Side-chain changes in a minibinder against an AcrR family regulator

The surface that the binder covers is formed mostly by helices of the target, an AcrR family transcriptional regulator from Micromonosporaceae. It combines alanines and larger nonpolar residues with scattered acidic side chains and arginines. The binder is a 67-residue minibinder that meets this surface chiefly with its first two helices. All structures and binding effects described here are computed rather than measured, and the predictions may be mistaken.

Target sequence: MRADARRNRARILQAAVEVFGAKGTSASTEEVARLAGVGIATVFRHFPTKEHLLRAVTALDLDEVAEQAADALATEDAAVAFVAVFSGLAEHVSTALLVDILTDGTESGTEEPVRVWWSALGMLLSRAQATGAIRADVTGAETIALLLGVCRAATSNSWPPETRRTALRVVFDGLRTSPSTPHDERERS

Starting binder sequence: MNWPRLVVRILQALAKRGEYRQALDFLEEFNESVMSYYEEYLPDGDPEIEELYEEYLAVREEIRRRA

Co-folded model of the target and the binder:
């Protein structure tokens, strides 16, 4: 019976990935059960709350972001890598879970994913600041707070995806060190 | 199962860059948790978990030898 229970769990998770991926975290657990071909009671037996199900789905969805993180750690451009990894996380997880991943406020049983992702992002940001690609006068905590603030605003105001991407790009641009340009001298020539 | 994969990929990336001191620090921070994960899930016989575990052991041995 353990093998049958794990097959049901896997079917529920696959269905949840499709349902939450298509409809976001507002989608119902009943829709997940229907797509998985199991009763709602079976879903609750494996995932006592919708939050437990969302956390499990997020763990599966992060494989693509994990490959991005590995690629980013292998490159020479840590600022580009930091942006790619944060953007990948923001596209694949709810804002509530993104907060858990990127802050010290963890729940029991979720600490290792948060600690691993925090450590990876911290390494990239620190390297980008050390090379001068990202400004050093903004701390890692302040950087994360700014980026999460955008994500919270996007969720609260139901922004189109393009608006969220643009807002995040503006924050990233403000974090990058820019060279001064001669033409900014008011056209003296 | 994303976080055990992330650990393996981070260790492999650090080892590929020759950053064995940083790789060892990361490894020793998470090794107990990764081993507890595999102790729980390897008995299921999932080929994907078995392959990832073999990758983890290989990169762990390399880092411990080279650091």
């Amino acid at each position: 019976m353990r093998a049958d229970a794990r097959r049901n769990r896997a079917r529920i998770l696959q269905a949840a990935v499709e349902v939450f991926g298509a409809k976001g975290t507002s989608a119902s657990t009943e829709e997940v059960a229907r797509l998985a071909g199991v009763g709602i009671a079976t879903v609750f037996r494996h995932f006592p709350t919708k939050e437990h199900l969302l956390r499990a789905v997020t763990a599966l969805d992060l494989d693509e972001v994990a490959e991005q993180a590995a690629d980013a750690l292998a490159t020479e451009d840590a600022a580009v890598a930091f942006v790619a990894v944060f953007s990948g996380l923001a596209e694949h997880v709810s804002t509530a879970l993104l907060v858990d991943i990127l802050t010290d406020g963890t729940e029991s049983g979720t600490e290792e994913p948060v600690r691993v992702w925090w450590s990876a992002l911290g390494m990239l940001l620190s390297r980008a600041q050390a090379t001068g690609a990202i400004r050093a006068d903004v701390t890692g905590a302040e950087t994360i707070a700014l980026l999460l603030g955008v994500c919270r605003a996007a969720t609260s105001n139901s922004w189109p995806p393009e608006t969220r991407r643009t807002a995040l790009r503006v924050v990233f641009d403000g974090l990058r060190t820019s060279p001064s340009t001669p033409h900014d001298e008011r056209e003296r020539s | 199962m994303n976080w055990p994969r992330l650990v393996v990929r981070i260790l492999q990336a650090l080892a590929k860059r020759g950053e064995y001191r940083q790789a060892l620090d990361f490894l020793e921070e998470f090794n107990e948790s990764v081993m507890s994960y595999y102790e729980e899930y390897l008995p299921d016989g999932d080929p994907e978990i078995e392959e990832l575990y073999e990758e983890y052991l290989a990169v762990r041995e390399e880092i411990r030898r080279r650091a």

In the starting model, the binder's first helix runs from W3, beside target E112 and P113, to R17, near target A74. The second helix lays F26 and F30 against target R115, V116, S119 and M123. Each trial alters the best design so far and is compared with it.

Trial 1 swaps Q to Y at position 22, in the second helix, which is predicted to make binding no different. The glutamine rests against target M123, and the larger tyrosine reaches R127 as well. Elsewhere, binder E29 trades its salt bridge with target R115 for a hydrogen bond to S119, so gains and losses may cancel. The starting design is retained.

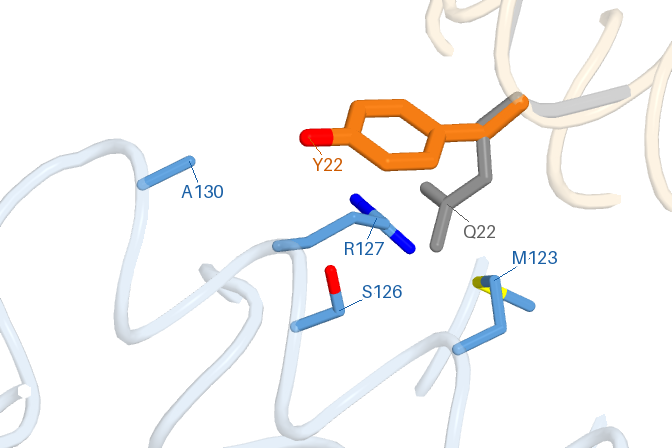
Q to Y at position 22 near target M123, S126 and R127, with the old binder laid onto the new pose, the old side chain in gray, the new one in orange and target residues in blue. Here and below, any dashes link polar atoms that lie close in one sampled model; the discussion ignores those that don't recur across predictions.

Trial 2 changes L to Y at position 6 and L to Q at position 14, both in the first helix. With these installed, the design is expected to be a superior binder. L6 makes nonpolar contact with target A66, V116 and W117. The tyrosine keeps A66 and turns to D63, hydrogen bonding to both its side chain and its backbone. L14 has no steady contact, and Q14 only grazes target M123. Binder R5 also gains a salt bridge to target E67. The new hydrogen bonds are a plausible source of the gain, although the trial cannot separate the two swaps. Both are carried forward.

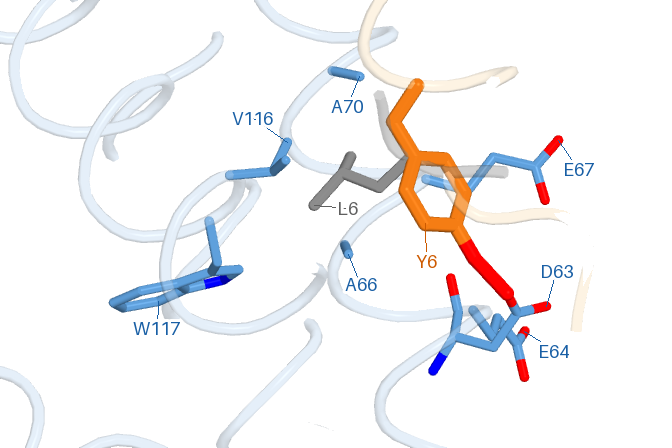
L to Y at position 6, with target D63, A66, V116 and W117 among the residues shown.

Trial 3 swaps R to H at position 9, in the first helix, and the predicted outcome for engagement of the target is essentially no change. The arginine forms salt bridges with target E67 and D71, whereas the shorter, mostly neutral histidine hardly reaches them. These bridges may be worth little overall, as is common where water competes for charged groups. R9 stays.

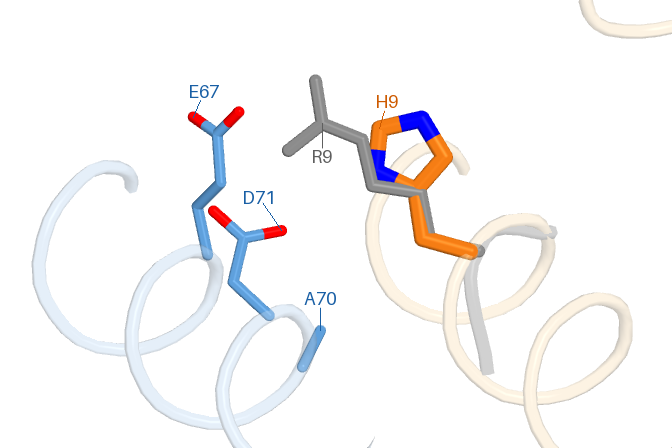
R to H at position 9, beside target E67, A70 and D71.

Trial 4, M to E at position 1, seems in the model to diminish affinity. The methionine, in the loop at the start of the binder, brushes target A59 and D63. The glutamate lies against D63 and brings two negative charges together, so repulsion is the likely cause. The swap is dropped.

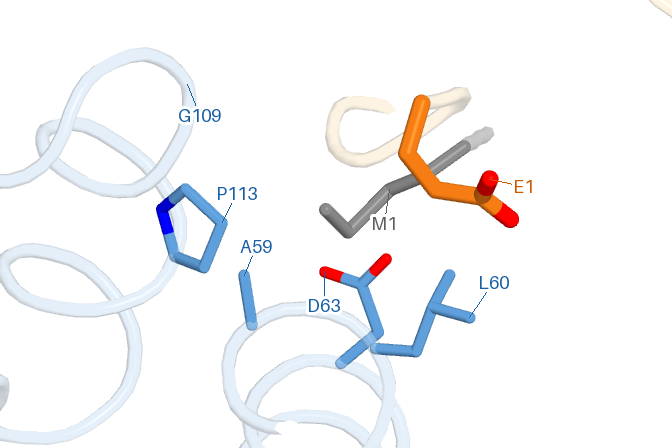
M to E at position 1, near target A59, L60 and D63.

Trial 5 swaps Y to F at position 6. The computed outcome is a less stable complex with the target. Phenylalanine still lies against target D63 and A66, but without a hydroxyl it loses the hydrogen bonds to D63. Because that group is the only chemical difference, the result suggests that the tyrosine contributes through its polar tip, which the ring alone cannot replace. Y6 is kept.

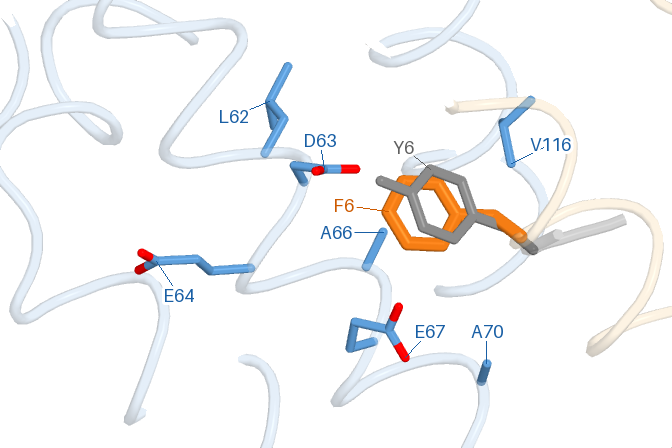
Y to F at position 6, with target D63, A66 and their neighbors.

Trial 6 combines A to V at position 13, in the first helix, with E to V at position 19, in the loop that follows. Where these swaps are made, predicted affinity slips. Valine at 13 touches target A74, as alanine does, and finds no new partner. Valine at 19 loses the glutamate's faint contact with target R127 and removes a negative charge from its vicinity. Either swap could be responsible, and neither is kept.

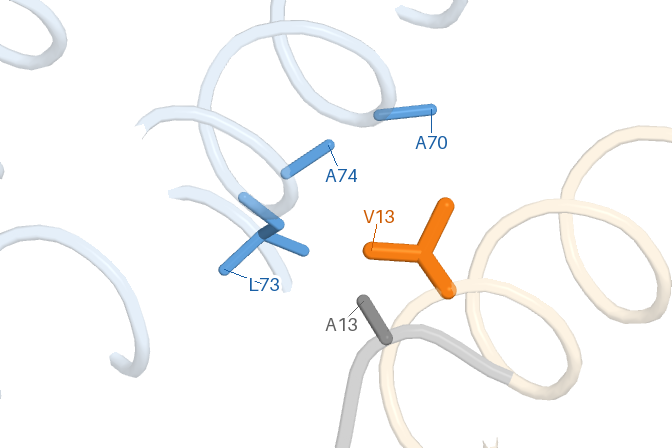
A to V at position 13, facing target A70, L73 and A74.

Trial 7 changes E to R at position 19 and F to Y at position 30, in the second helix, which is predicted to make binding much weaker. R19, like the glutamate, is only marginally in contact with target R127, but now carries the same charge. Y30 keeps the phenylalanine's contacts with target R115 and V116 and adds hydrogen bonds to S119 and the R115 backbone. Binder R5 loses a salt bridge to target D63. Charge repulsion or the cost of burying a hydroxyl could contribute, but the contacts do not clearly explain so large a loss. Both swaps are discarded.

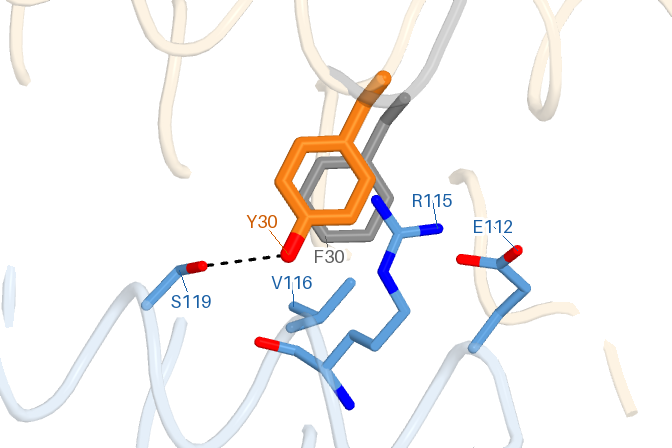
F to Y at position 30, beside target E112, R115, V116 and S119.

Trial 8 swaps R to M at position 9, and with it installed the design is expected to be an equivalent binder. Methionine gives up the salt bridges to target E67 and D71 and instead lies along E67, A70 and D71. Together with the histidine result, this suggests that the position does not need a positive charge. R9 remains.

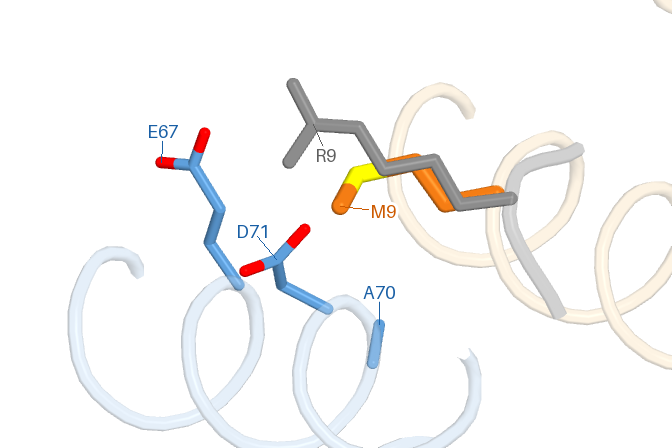
R to M at position 9, with target E67, A70 and D71.

Trial 9 swaps F to N at position 26, in the second helix, and the modelled outcome for engagement of the target is a loss. The phenylalanine covers target S119 and M123. The small, polar asparagine hydrogen bonds to S119 but no longer reaches M123, and several salt bridges rearrange elsewhere. A hydrogen bond apparently does not repay the nonpolar contact surrendered here, and F26 is kept.

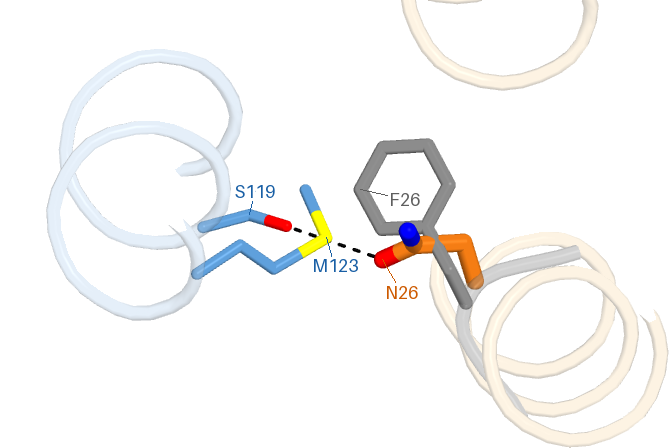
F to N at position 26, opposite target S119 and M123.

Trial 10 changes W to Q at position 3 and R to S at position 17, at opposite ends of the first helix. In the prediction, the pair seems to diminish affinity sharply. The tryptophan lies against target E112 and P113, whereas glutamine holds no steady contact. Serine withdraws most of the arginine's contact with target R127, while also removing a like-charge pairing. Loss of the tryptophan's broad ring is a plausible cause, but this trial does not isolate it. Neither swap is kept.

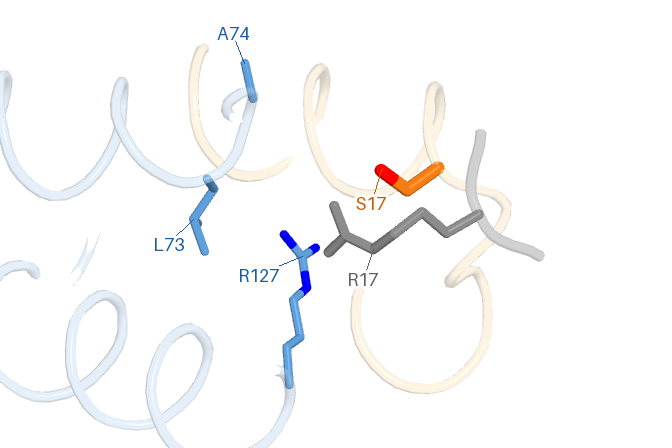
R to S at position 17, near target L73, A74 and R127.

Trial 11 swaps A to I at position 13. The computed outcome is a more stable complex. Alanine touches only target A74, while isoleucine also reaches L73, which the valine in trial 6 does not. Binder I10 gains contact with target M123, and E19 forms a salt bridge with target R127, although R9 loses its bridge to E67. The extra length probably fills out the nonpolar contact in this region. I13 joins the best design so far.

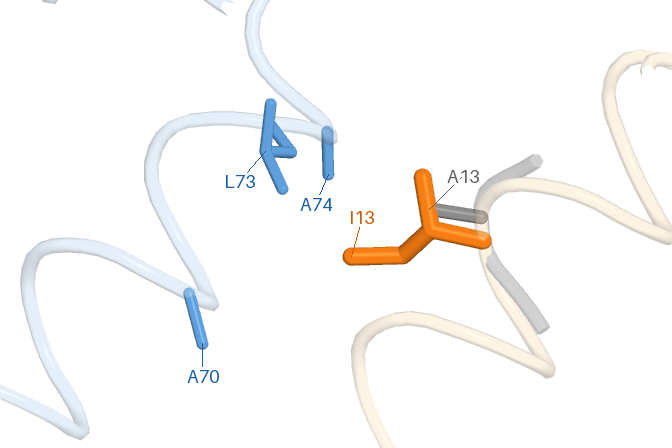
A to I at position 13, facing target A70, L73 and A74.

Trial 12 swaps F to M at position 30, and where this change is made, predicted affinity climbs. The phenylalanine sits against target R115 and V116. Methionine lies along E112 and R115 instead, and binder F26 picks up the contact with V116. The flexible chain may let the second helix settle more comfortably than a rigid ring does. Some polar contacts disappear, including the hydrogen bond from binder Y6 to the target D63 backbone, yet the balance is favorable. M30 is carried forward.

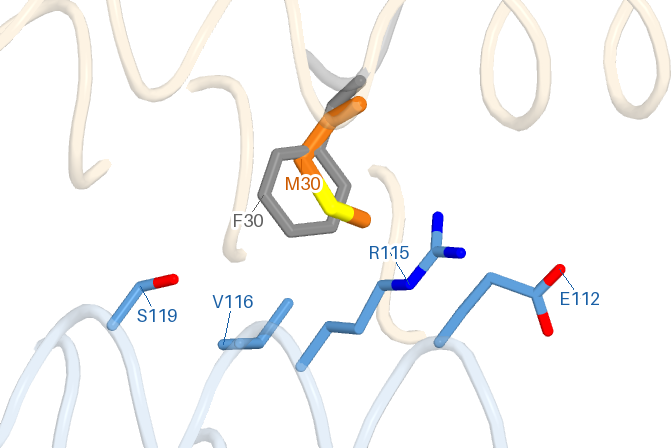
F to M at position 30, beside target E112, R115, V116 and S119.

Trial 13 swaps I to W at position 10, in the first helix, which is predicted to make binding far weaker. The isoleucine nestles among target A70, L73 and M123. With tryptophan, the model cannot place the binder reliably, so no new contacts can be described. The ring is probably too large for this central space, and I10 stays.

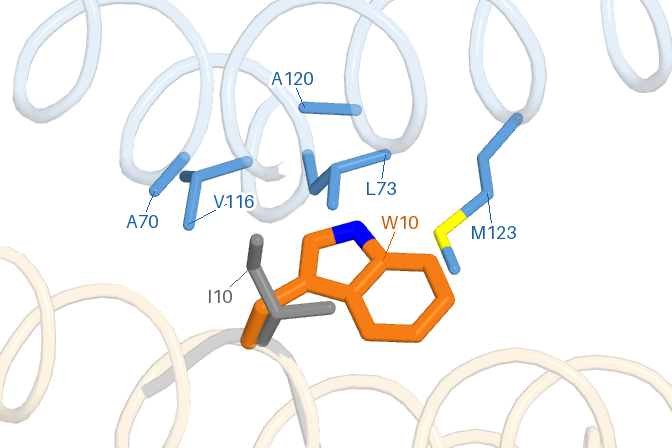
I to W at position 10, with the variant laid onto the earlier design's pose near target A70, L73, V116, A120 and M123.

Trial 14 changes Q to T at position 22 and M back to F at position 30. With both installed, the design is expected to be an inferior binder. Threonine contacts target M123, which the glutamine only skims along with S126. F30 leaves target E112 and takes V116 back from binder F26, and binder Q14 loses contact with target M123. The result agrees with the preference for methionine in trial 12, although the threonine's share is unknown. Both swaps are dropped.

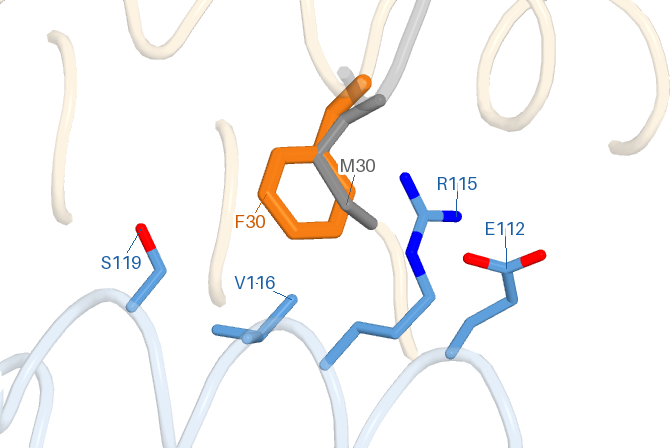
M to F at position 30, with target E112, R115, V116 and S119.

Trial 15 swaps W to K at position 3, and the predicted outcome for engagement of the target is a large loss. The tryptophan covers target E112 and P113, and its backbone hydrogen bonds to D63. Lysine retains only a glancing contact with E112, despite their opposite charges, and binder S33 loses its hold on E112 too. This single swap indicates that W3 is an anchor, probably because its flat ring suits the proline surface, and it fits the loss seen in trial 10. W3 is kept.

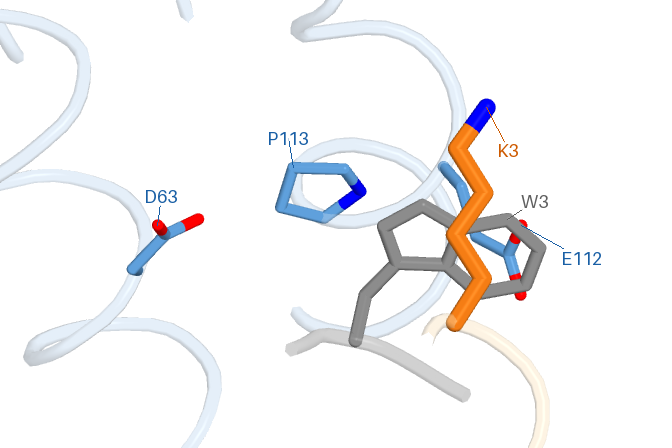
W to K at position 3, near target D63, E112 and P113.

Trial 16, I to W at position 13, seems in the model to diminish affinity greatly. Tryptophan touches the same target residues as isoleucine, L73 and A74, while binder F26 loses contact with target V116. The extra bulk may prop the binder away from the surface, though the contact changes alone are modest for a loss of this size. I13 stays.

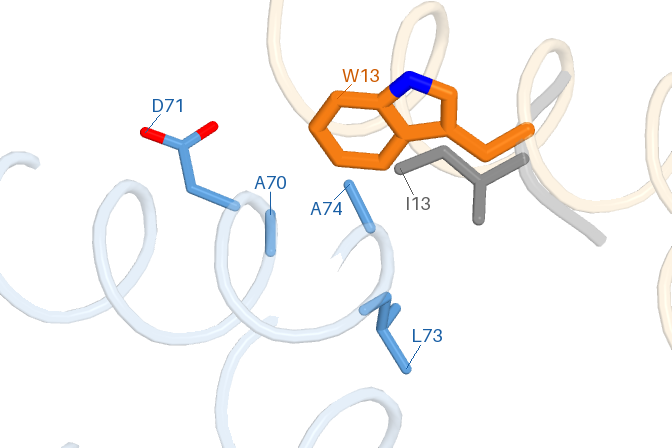
I to W at position 13, beside target A70, D71, L73 and A74.

The best design overall is the one from trial 12. It carries L to Y at position 6, A to I at position 13, L to Q at position 14 and F to M at position 30. It is predicted to bind far better than the starting design, and its interface is modelled with confidence.

Final binder sequence: MNWPRYVVRILQIQAKRGEYRQALDFLEEMNESVMSYYEEYLPDGDPEIEELYEEYLAVREEIRRRA

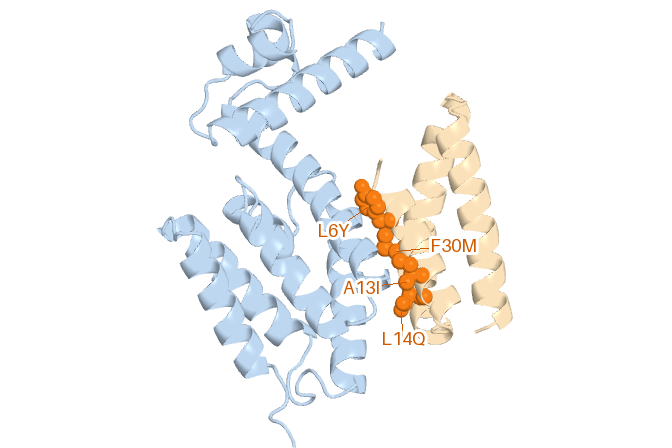
The whole final complex, with the target in pale blue, the binder in pale orange and the side chains that differ from the start as orange spheres.

For this target, the predictions favor a mostly nonpolar interface with closely matched side-chain sizes. The binder's first helix does best with tryptophan at position 3 over target E112 and P113, a tyrosine at 6 whose hydroxyl reaches target D63, and medium-sized aliphatic side chains, here isoleucines, at 10 and 13 against target A70, L73, A74 and M123. The second helix does best with phenylalanine at 26 across target V116, S119 and M123, and flexible methionine at 30 along target E112 and R115. Binder position 9 tolerates losing its salt bridges, position 22 accepts tyrosine, and the separate value of Q14 is untested.

The predictions disfavor tryptophan at binder positions 10 and 13, lysine or asparagine in place of the rings at 3 and 26 respectively, and an acidic residue at position 1 beside target D63. Removing the negative charge at binder position 19, near target R127, also calls for caution, although it is tested only alongside other swaps.